# Side-chain changes in a minibinder against a Bacillus coahuilensis cytosolic protein

The target is a cytosolic protein from Bacillus coahuilensis.

Target sequence: MAFRDMFRRFQQECETSDHHKENTLQTHYYKASVDHVFQSVESLIKANGYTIQTVSKEHGEIMAGKGKVFLVSTILVLRPFEVAVDFKLTTDKGSLTGAYPKLRGEIEEFYKMLDKDLTLVKR

Starting minibinder: NIAEEFRKEFEPIEAFLEELLEELEEAEDEDDENGGEVFSAYLYVKRAYYKLRRNYFSVMWLLKNQ

Backbone model:
Amino acid sequence: MAFRDMFRRFQQECETSDHHKENTLQTHYYKASVDHVFQSVESLIKANGYTIQTVSKEHGEIMAGKGKVFLVSTILVLRPFEVAVDFKLTTDKGSLTGAYPKLRGEIEEFYKMLDKDLTLVKR
Amino acid sequence: NIAEEFRKEFEPIEAFLEELLEELEEAEDEDDENGGEVFSAYLYVKRAYYKLRRNYFSVMWLLKNQ
């Protein structure tokens, strides 16, 4: 399985999910109102140099760009004050040393910033 | 173009899943006796739909950048 792990380094997308094999990419859940979560996610995206392109509260999604990187975040209300946040980063620029570690690092930083602003319930 | 064709293929799926979620949400309002089984199904479908939307828009972005 070492070859599969080596090729992950060159993947040009990184996303979160509930049962992701990498613990740091498992979906974070917050005890907060959906409006508060939206504000926090939008603020962290801007703080990390992204330009917001679309905000849709109807679909619980935010889309943004930074250079050759495209971001989609979804904000899912499970229950009142239980909100799941997911991210997907995609780039059309390859890297000689692999794009995936940089994308993963960005998502890990996004969750660290959210955890400081919101009350993490589970992942 | 390819991006426009892909969008047209996605729209019926989007409409179907939104209708399904609406029906599940209405059924959840009446599901006091099933221990939340309808609510669990609703969340499952909604999570899958949100994931589909993240993937769809990422692909559309890649297609527009070619």

Every structure and effect described here comes from a predictive model, and binding has not been measured.

## Variant 1: L43W, R47N, Y49E

Binder Leu43 rests on target Leu78, and binder Tyr49 grazes target His59. Binder Arg47 forms a salt bridge with the target's Asp18, hydrogen-bonds to its Tyr29 and touches its Leu76. What do tryptophan at 43, asparagine at 47 and glutamate at 49 do?

Prediction: The variant ranks far worse, so the starting design remains the incumbent, the best so far. No reliable bound arrangement emerges, leaving no contacts to interpret.

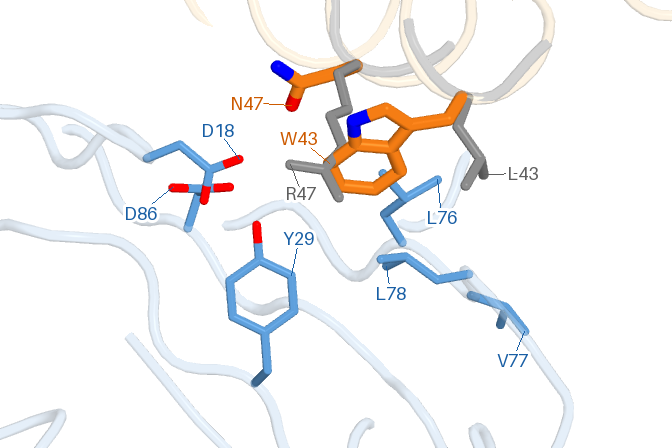
R47N and L43W overlaid on the incumbent's pose, with old side chains gray, new ones orange and target residues, including Asp18, Tyr29 and Leu78, blue. Here and below, any dashes link polar atoms that lie close in one sampled model; the text follows the consensus of the predictions, so the two can differ.

## Variant 2: Y50W, F57L

Binder Tyr50 lies against target Thr74 and Leu76, and binder Phe57 against target Met63. How does a larger ring at 50 fare alongside leucine at 57?

Prediction: Predicted affinity falls. The tryptophan keeps both contacts and hydrogen-bonds to the backbone of target His59, while the leucine adds target Val72. Binder Asn65 loses its hydrogen bond to target Asp92, but the contacts give no clear explanation.

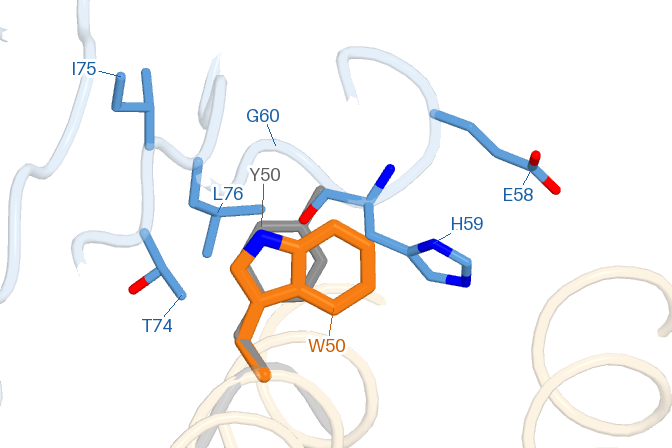
Y50W beside target His59, Thr74 and Leu76.

## Variant 3: R54D, N55R, N65H

Binder Arg54 touches the target's Val72 and Lys88, hydrogen-bonds to its Thr74 and pairs with its Asp86. Binder Asn55 and Asn65 hydrogen-bond to target Lys88 and Asp92, respectively. What follows from aspartate at 54, arginine at 55 and histidine at 65?

Prediction: The predicted effect is strongly negative, and the binder's placement becomes uncertain. Plausibly, the aspartate repels target Asp86 and the new arginine repels target Lys88.

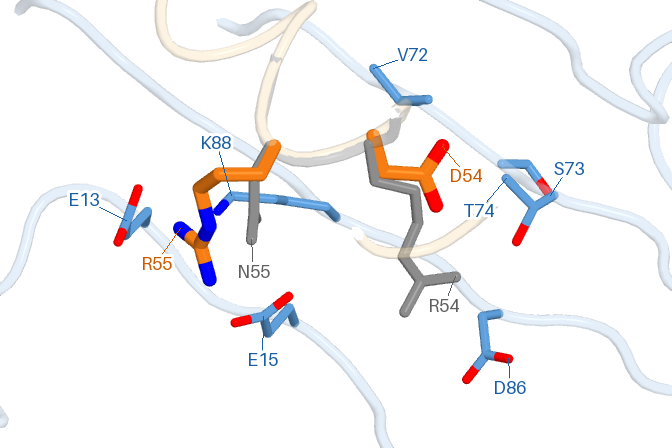
R54D and N55R overlaid on the incumbent's pose, near target Thr74, Asp86 and Lys88.

## Variant 4: E18T, R47K, R53Q

Binder Glu18 hydrogen-bonds to target His59, which binder Arg53 touches while pairing with target Glu61. Binder Arg47 engages target Asp18, Tyr29 and Leu76. What if 18 and 53 become neutral and 47 becomes lysine?

Prediction: This variant ranks worse. The threonine has no lasting contact, and the glutamine keeps only a hydrogen bond to target Glu61. The lysine retains arginine's partners but nears the target's positive Arg123. These costs may outweigh a new salt bridge from binder Lys51 to target Glu15.

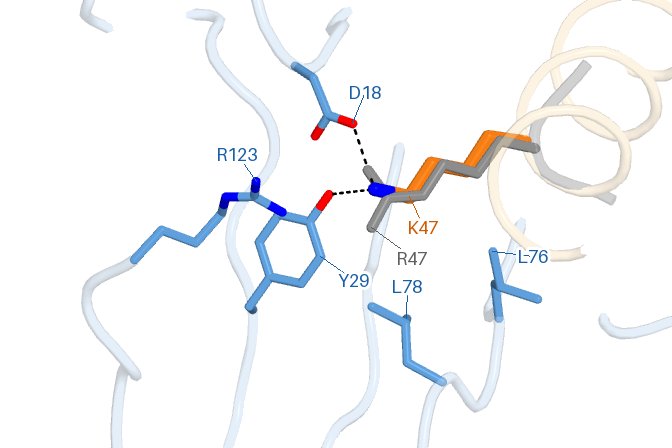
R47K among target Asp18, Tyr29 and Arg123.

## Variant 5: Y50F, F57V

Binder Tyr50 covers target Thr74 and Leu76, while binder Phe57 meets target Met63. What happens when the first loses its hydroxyl and the second shrinks to valine?

Prediction: Predicted affinity is about the same, and the incumbent stays. The phenylalanine packs as tyrosine does, and the valine touches target Met63, Phe70 and Val72. Binder Lys51 gains a salt bridge to target Glu15, perhaps helping to offset contacts lost at target His59 and Asp92.

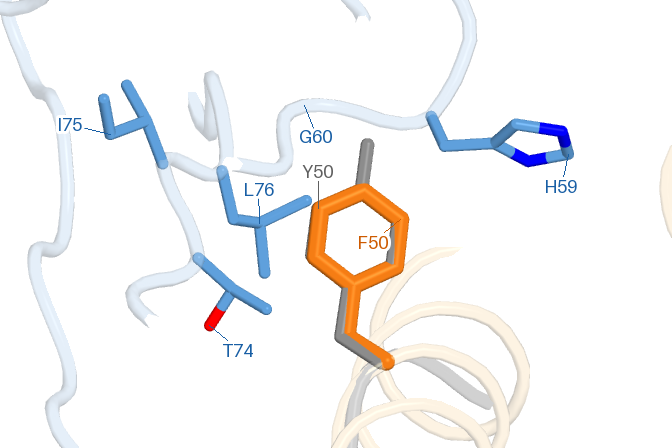
Y50F next to target Thr74 and Leu76.

## Variant 6: E18Q, L43F, W61R

Binder Trp61 spreads across target Lys68, Phe70, Thr90, Thr91 and Asp92. Binder Glu18 and Leu43 contact target His59 and Leu78, respectively. How does arginine at 61 do, with glutamine at 18 and phenylalanine at 43?

Prediction: Predicted affinity falls steeply, and no dependable complex is modelled. A flexible, charged chain is probably a poor substitute for tryptophan's broad ring, though the other changes may contribute.

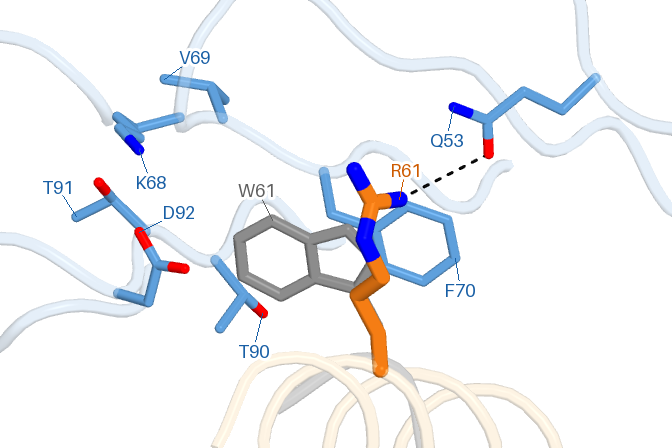
W61R with target Lys68, Phe70, Thr90 and Asp92.

## Variant 7: R53Y, F57I, L62N

Binder Arg53 engages target His59 and Glu61, binder Phe57 touches target Met63, and binder Leu62 leans on target Thr90 and Asp92. What comes of tyrosine, isoleucine and asparagine in their places?

Prediction: The design ranks much worse and cannot be placed on the target with confidence. Giving up a salt bridge at 53 and nonpolar packing at 62 together is one possible cause.

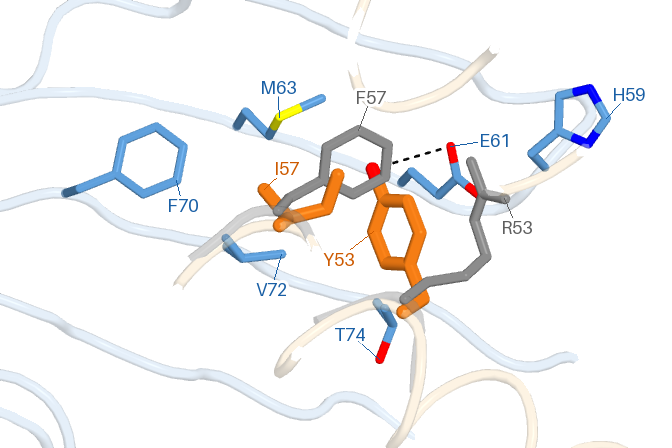
R53Y and F57I near target His59, Glu61 and Met63.

## Variant 8: E14S, R54L

Binder Glu14 only brushes target His59, whereas binder Arg54 reaches target Val72, Thr74, Asp86 and Lys88. What is the effect of serine at 14 and leucine at 54?

Prediction: The predicted effect is negative. The serine makes no stable contact. The leucine touches target Glu15, Val72 and Lys88, and binder Ser58 loses its hydrogen bond to target Thr90. New contacts from binder Tyr50 and Lys51 apparently do not make up for arginine's polar bonding.

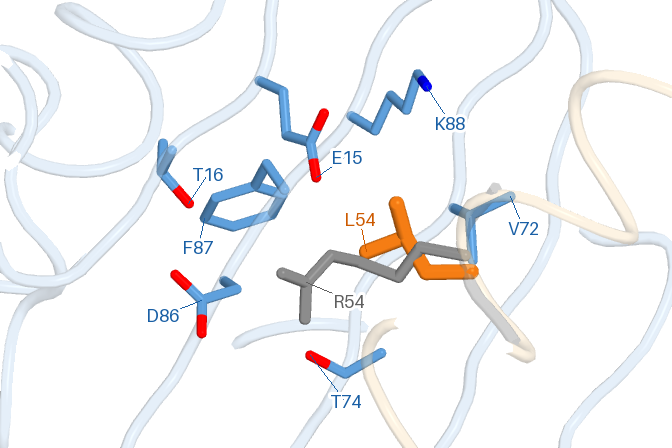
R54L amid target Glu15, Val72, Thr74 and Lys88.

## Variant 9: R47F, S58D

Binder Arg47 bonds to target Asp18 and Tyr29. Binder Ser58 sits against the target's Lys88 and hydrogen-bonds to its Thr90. How do an aromatic ring at 47 and an acid at 58 compare?

Prediction: Predicted affinity is far lower, with no trustworthy binding geometry. Phenylalanine cannot form arginine's polar bonds, and aspartate may fit serine's space poorly; either could be responsible.

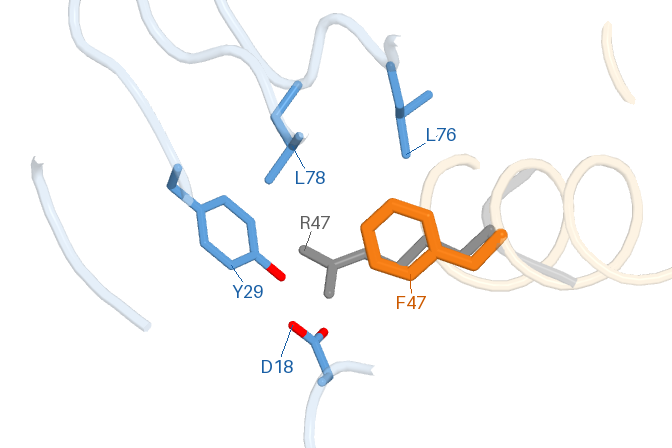
R47F overlaid on the incumbent's pose, beside target Asp18 and Tyr29.

## Variant 10: E14P, S58V

Binder Glu14, in the first helix, hardly reaches target His59, and binder Ser58 contacts target Lys88 and Thr90. What do proline at 14 and valine at 58 bring?

Prediction: The pair ranks worse. The proline has no persistent contact, and the valine adds target Phe70 but gives up the hydrogen bond to target Thr90. Packing shifts elsewhere too. Proline may disturb its helix, or the branched valine may crowd the interface.

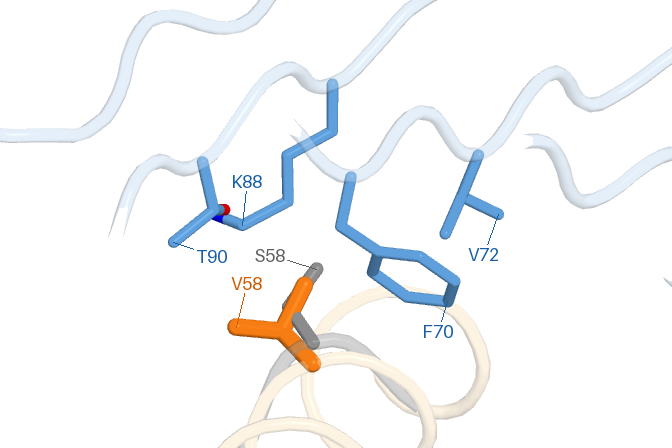
S58V against target Phe70, Lys88 and Thr90.

## Variant 11: F39R, R53N, F57L

Binder Phe39 lies on target Arg79, binder Arg53 on target His59 and Glu61, and binder Phe57 on target Met63. Where do arginine, asparagine and leucine, in that order, leave the design?

Prediction: Predicted affinity is lower. The new arginine hydrogen-bonds to the backbone of target Leu78 and the leucine adds target Val72, but the asparagine scarcely reaches target Glu61. As in variant 4, that missing salt bridge is a likely contributor.

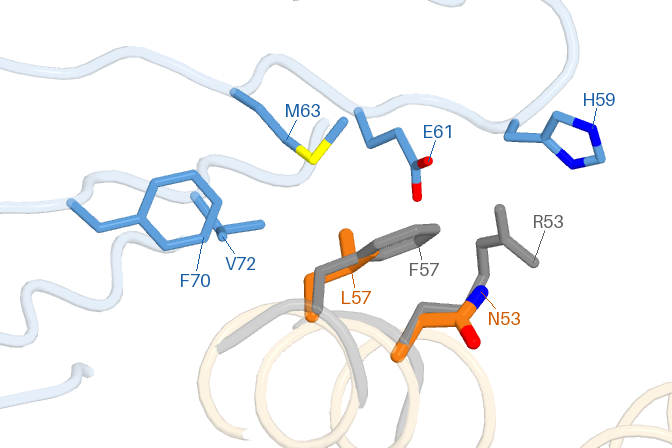
F57L and R53N by target Glu61, Met63 and Val72.

## Variant 12: L43F, K51A, S58K

Binder Leu43 touches target Leu78, binder Lys51 skims target Glu15, and binder Ser58 meets target Lys88 and Thr90. What happens with phenylalanine at 43, alanine at 51 and lysine at 58?

Prediction: There is a large negative predicted effect. The phenylalanine keeps target Leu78, while the alanine holds no contact. The new lysine pairs with target Glu13 but lies close to target Lys88, and binder Leu62 loses its packing. Bulk and charge repulsion at 58 may unsettle this end of the helix.

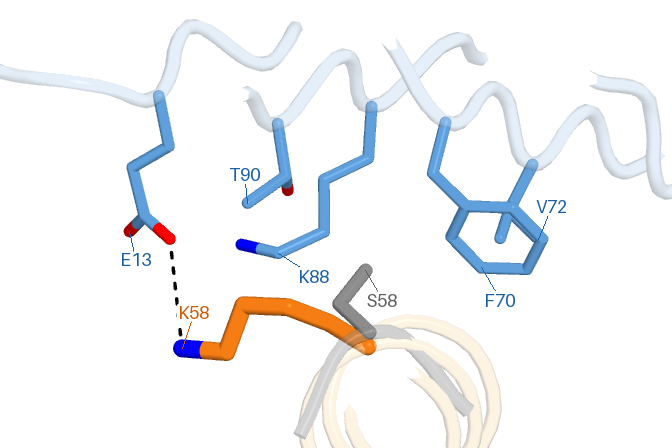
S58K with target Glu13, Lys88 and Thr90.

## Variant 13: R47K, Y50Q

Binder Arg47 engages target Asp18, Tyr29 and Leu76, and binder Tyr50 rests on target Thr74 and Leu76. How does lysine at 47 fare with glutamine at 50?

Prediction: Predicted affinity rises, and this variant becomes the incumbent. The lysine preserves the salt bridge and hydrogen bond. The glutamine touches target Thr74 and hydrogen-bonds to the backbones of target His59 and Ile75. Its amide, both donor and acceptor, thus links a loop to a strand, which may explain the gain, although neither change is tested alone. Binder Arg54 loses its salt bridge to target Asp86, so that pairing seems dispensable.

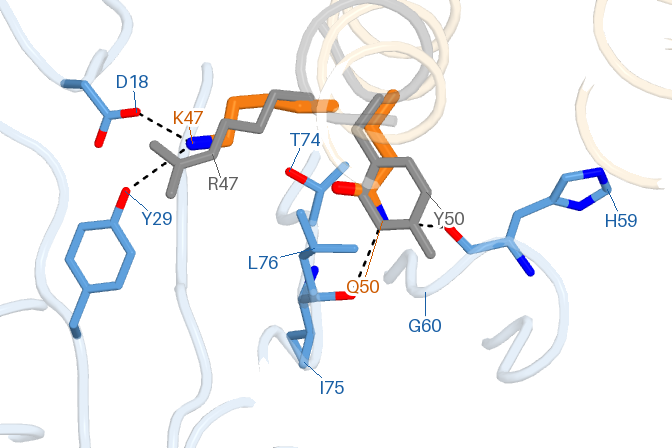
Y50Q and R47K with target Asp18, Tyr29, His59 and Ile75.

## Variant 14: F39H, A48I, N55D

In the new incumbent, binder Phe39 touches target Leu78, binder Ala48 has no regular target partner, and binder Asn55 hydrogen-bonds to target Lys88. What do histidine, isoleucine and aspartate do at these positions?

Prediction: The predicted effect is positive, and all three changes join the incumbent. The histidine hydrogen-bonds to the backbone of target Leu78, and the isoleucine stays off the target. The aspartate forms a salt bridge with target Lys88, perhaps outweighing repulsion from nearby target Glu15. Binder Tyr49 also replaces binder Glu18 in bonding to target His59. The contributions cannot be separated.

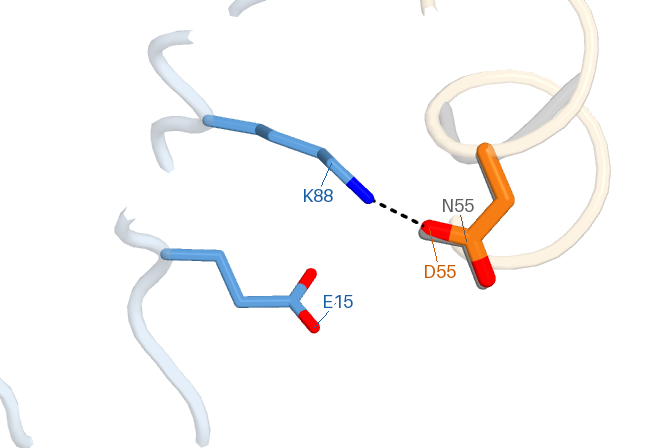
N55D near target Glu15 and Lys88.

## Variant 15: K51Y, R53K

Binder Lys51 now pairs with target Glu15, while binder Arg53 pairs with the target's Glu61 and touches its His59. What results from tyrosine at 51 and lysine at 53?

Prediction: Against the incumbent, this ranks worse. The tyrosine trades the salt bridge for a hydrogen bond and packing with target Asp86. The lysine keeps target Glu61 but leaves target His59, and binder Arg54 shifts, losing its bond to target Thr74. The lost charge pair and this rearrangement may both matter.

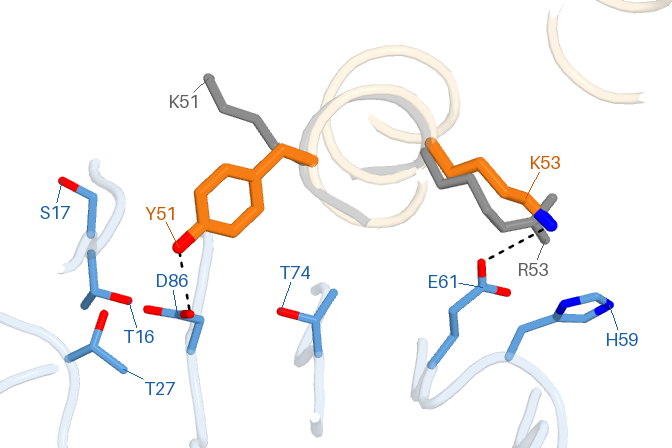
K51Y and R53K with target His59, Glu61 and Asp86.

## Variant 16: F57H, S58A

Binder Phe57 contacts target Met63, and binder Ser58 hydrogen-bonds to target Thr90. How does the design respond to histidine at 57 and alanine at 58?

Prediction: Predicted affinity is essentially unchanged, and neither change is kept. The histidine touches the target's Met63 and Phe70 and hydrogen-bonds to its Glu61. The alanine still fits against target Lys88 and Thr90. Small size may matter more than the hydroxyl at 58, unless the histidine masks a loss.

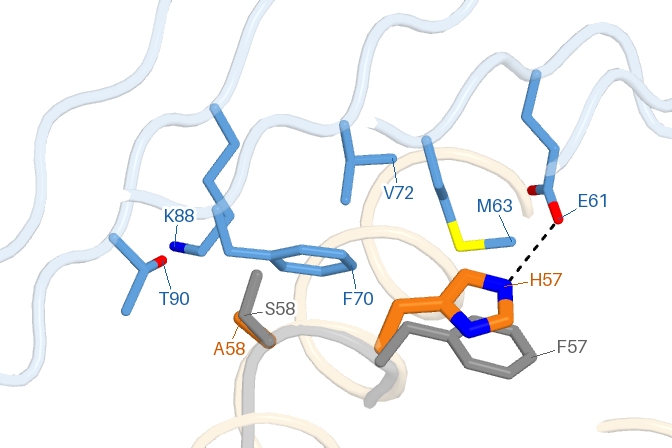
F57H and S58A beside target Glu61, Met63, Lys88 and Thr90.

## Variant 17: K47R, Q50Y, D55N

Binder Lys47 and Asp55 pair with target Asp18 and Lys88, respectively, and binder Gln50 bonds to the backbones of target His59, Gly60 and Ile75. What if all three return to their starting identities?

Prediction: Predicted affinity falls sharply. The arginine still bonds to target Asp18 and Tyr29. The tyrosine covers target Thr74 and Leu76 but keeps a backbone bond only to target His59, and the asparagine offers target Lys88 a neutral hydrogen bond. This suggests that the backbone bonds at 50 and the charge at 55 are valuable, without isolating either.

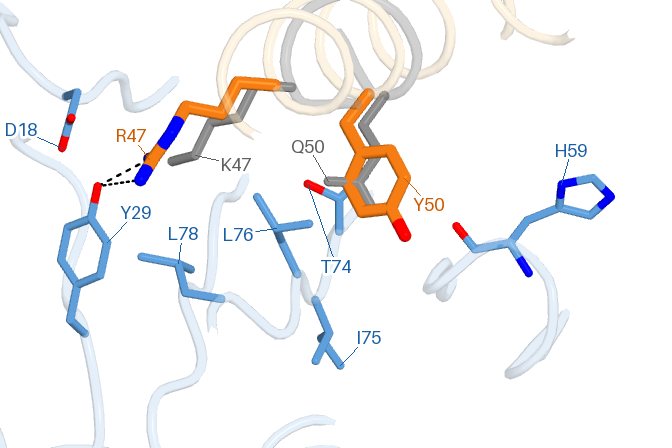
Q50Y and K47R among target Asp18, Tyr29, His59 and Thr74.

## Variant 18: H39N, S58N

Binder His39 hydrogen-bonds to the backbone of target Leu78, and binder Ser58 bonds to target Thr90. What does asparagine do at both positions?

Prediction: The predicted effect is negative. Binder Asn39 loses steady contact, and binder Tyr49 loses its bond to target His59. Binder Asn58 keeps the bond to target Thr90 and adds target Phe70. The missing hydrogen bonds, or extra bulk at 58, could account for the decline.

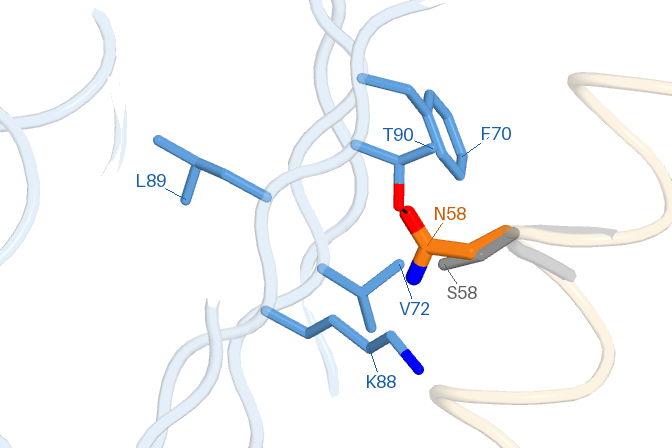
S58N next to target Phe70, Lys88 and Thr90.

## The final design: F39H, R47K, A48I, Y50Q, N55D

Variant 14, which carries forward the changes of variant 13, is the best overall. It ranks better than the starting design, and its interface is modelled with confidence.

Final sequence: NIAEEFRKEFEPIEAFLEELLEELEEAEDEDDENGGEVHSAYLYVKKIYQKLRRDYFSVMWLLKNQ

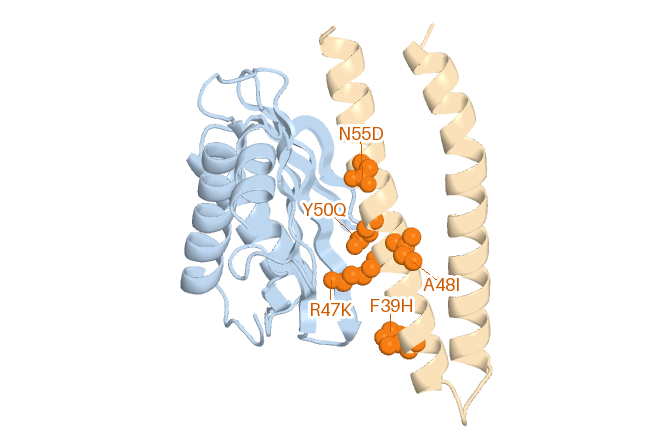
The whole final complex, with the target pale blue, the binder pale orange and side chains that differ from the start as orange spheres.

## What this target wants from a binder

The predictions favor an interface carried by the binder's second helix, with charges matched to the target's. Binder Lys47 meets target Asp18, binder Lys51 and Arg54 meet target Glu15, binder Arg53 meets target Glu61, and binder Asp55 meets target Lys88. They also favor polar side chains that reach the target's backbone, as binder Gln50 and His39 do.

For packing, the favored binder keeps leucines at 43 and 62 and a broad tryptophan at 61. Binder position 58 appears to need something small, serine or alanine, while 57 can accommodate valine or histidine in the combinations tried.

The predictions disfavor variants that enlarge binder residue 58, remove a positive charge at 47, 51, 53 or 54, or put arginine at 61. Because every variant combines changes, each single-position preference remains an inference.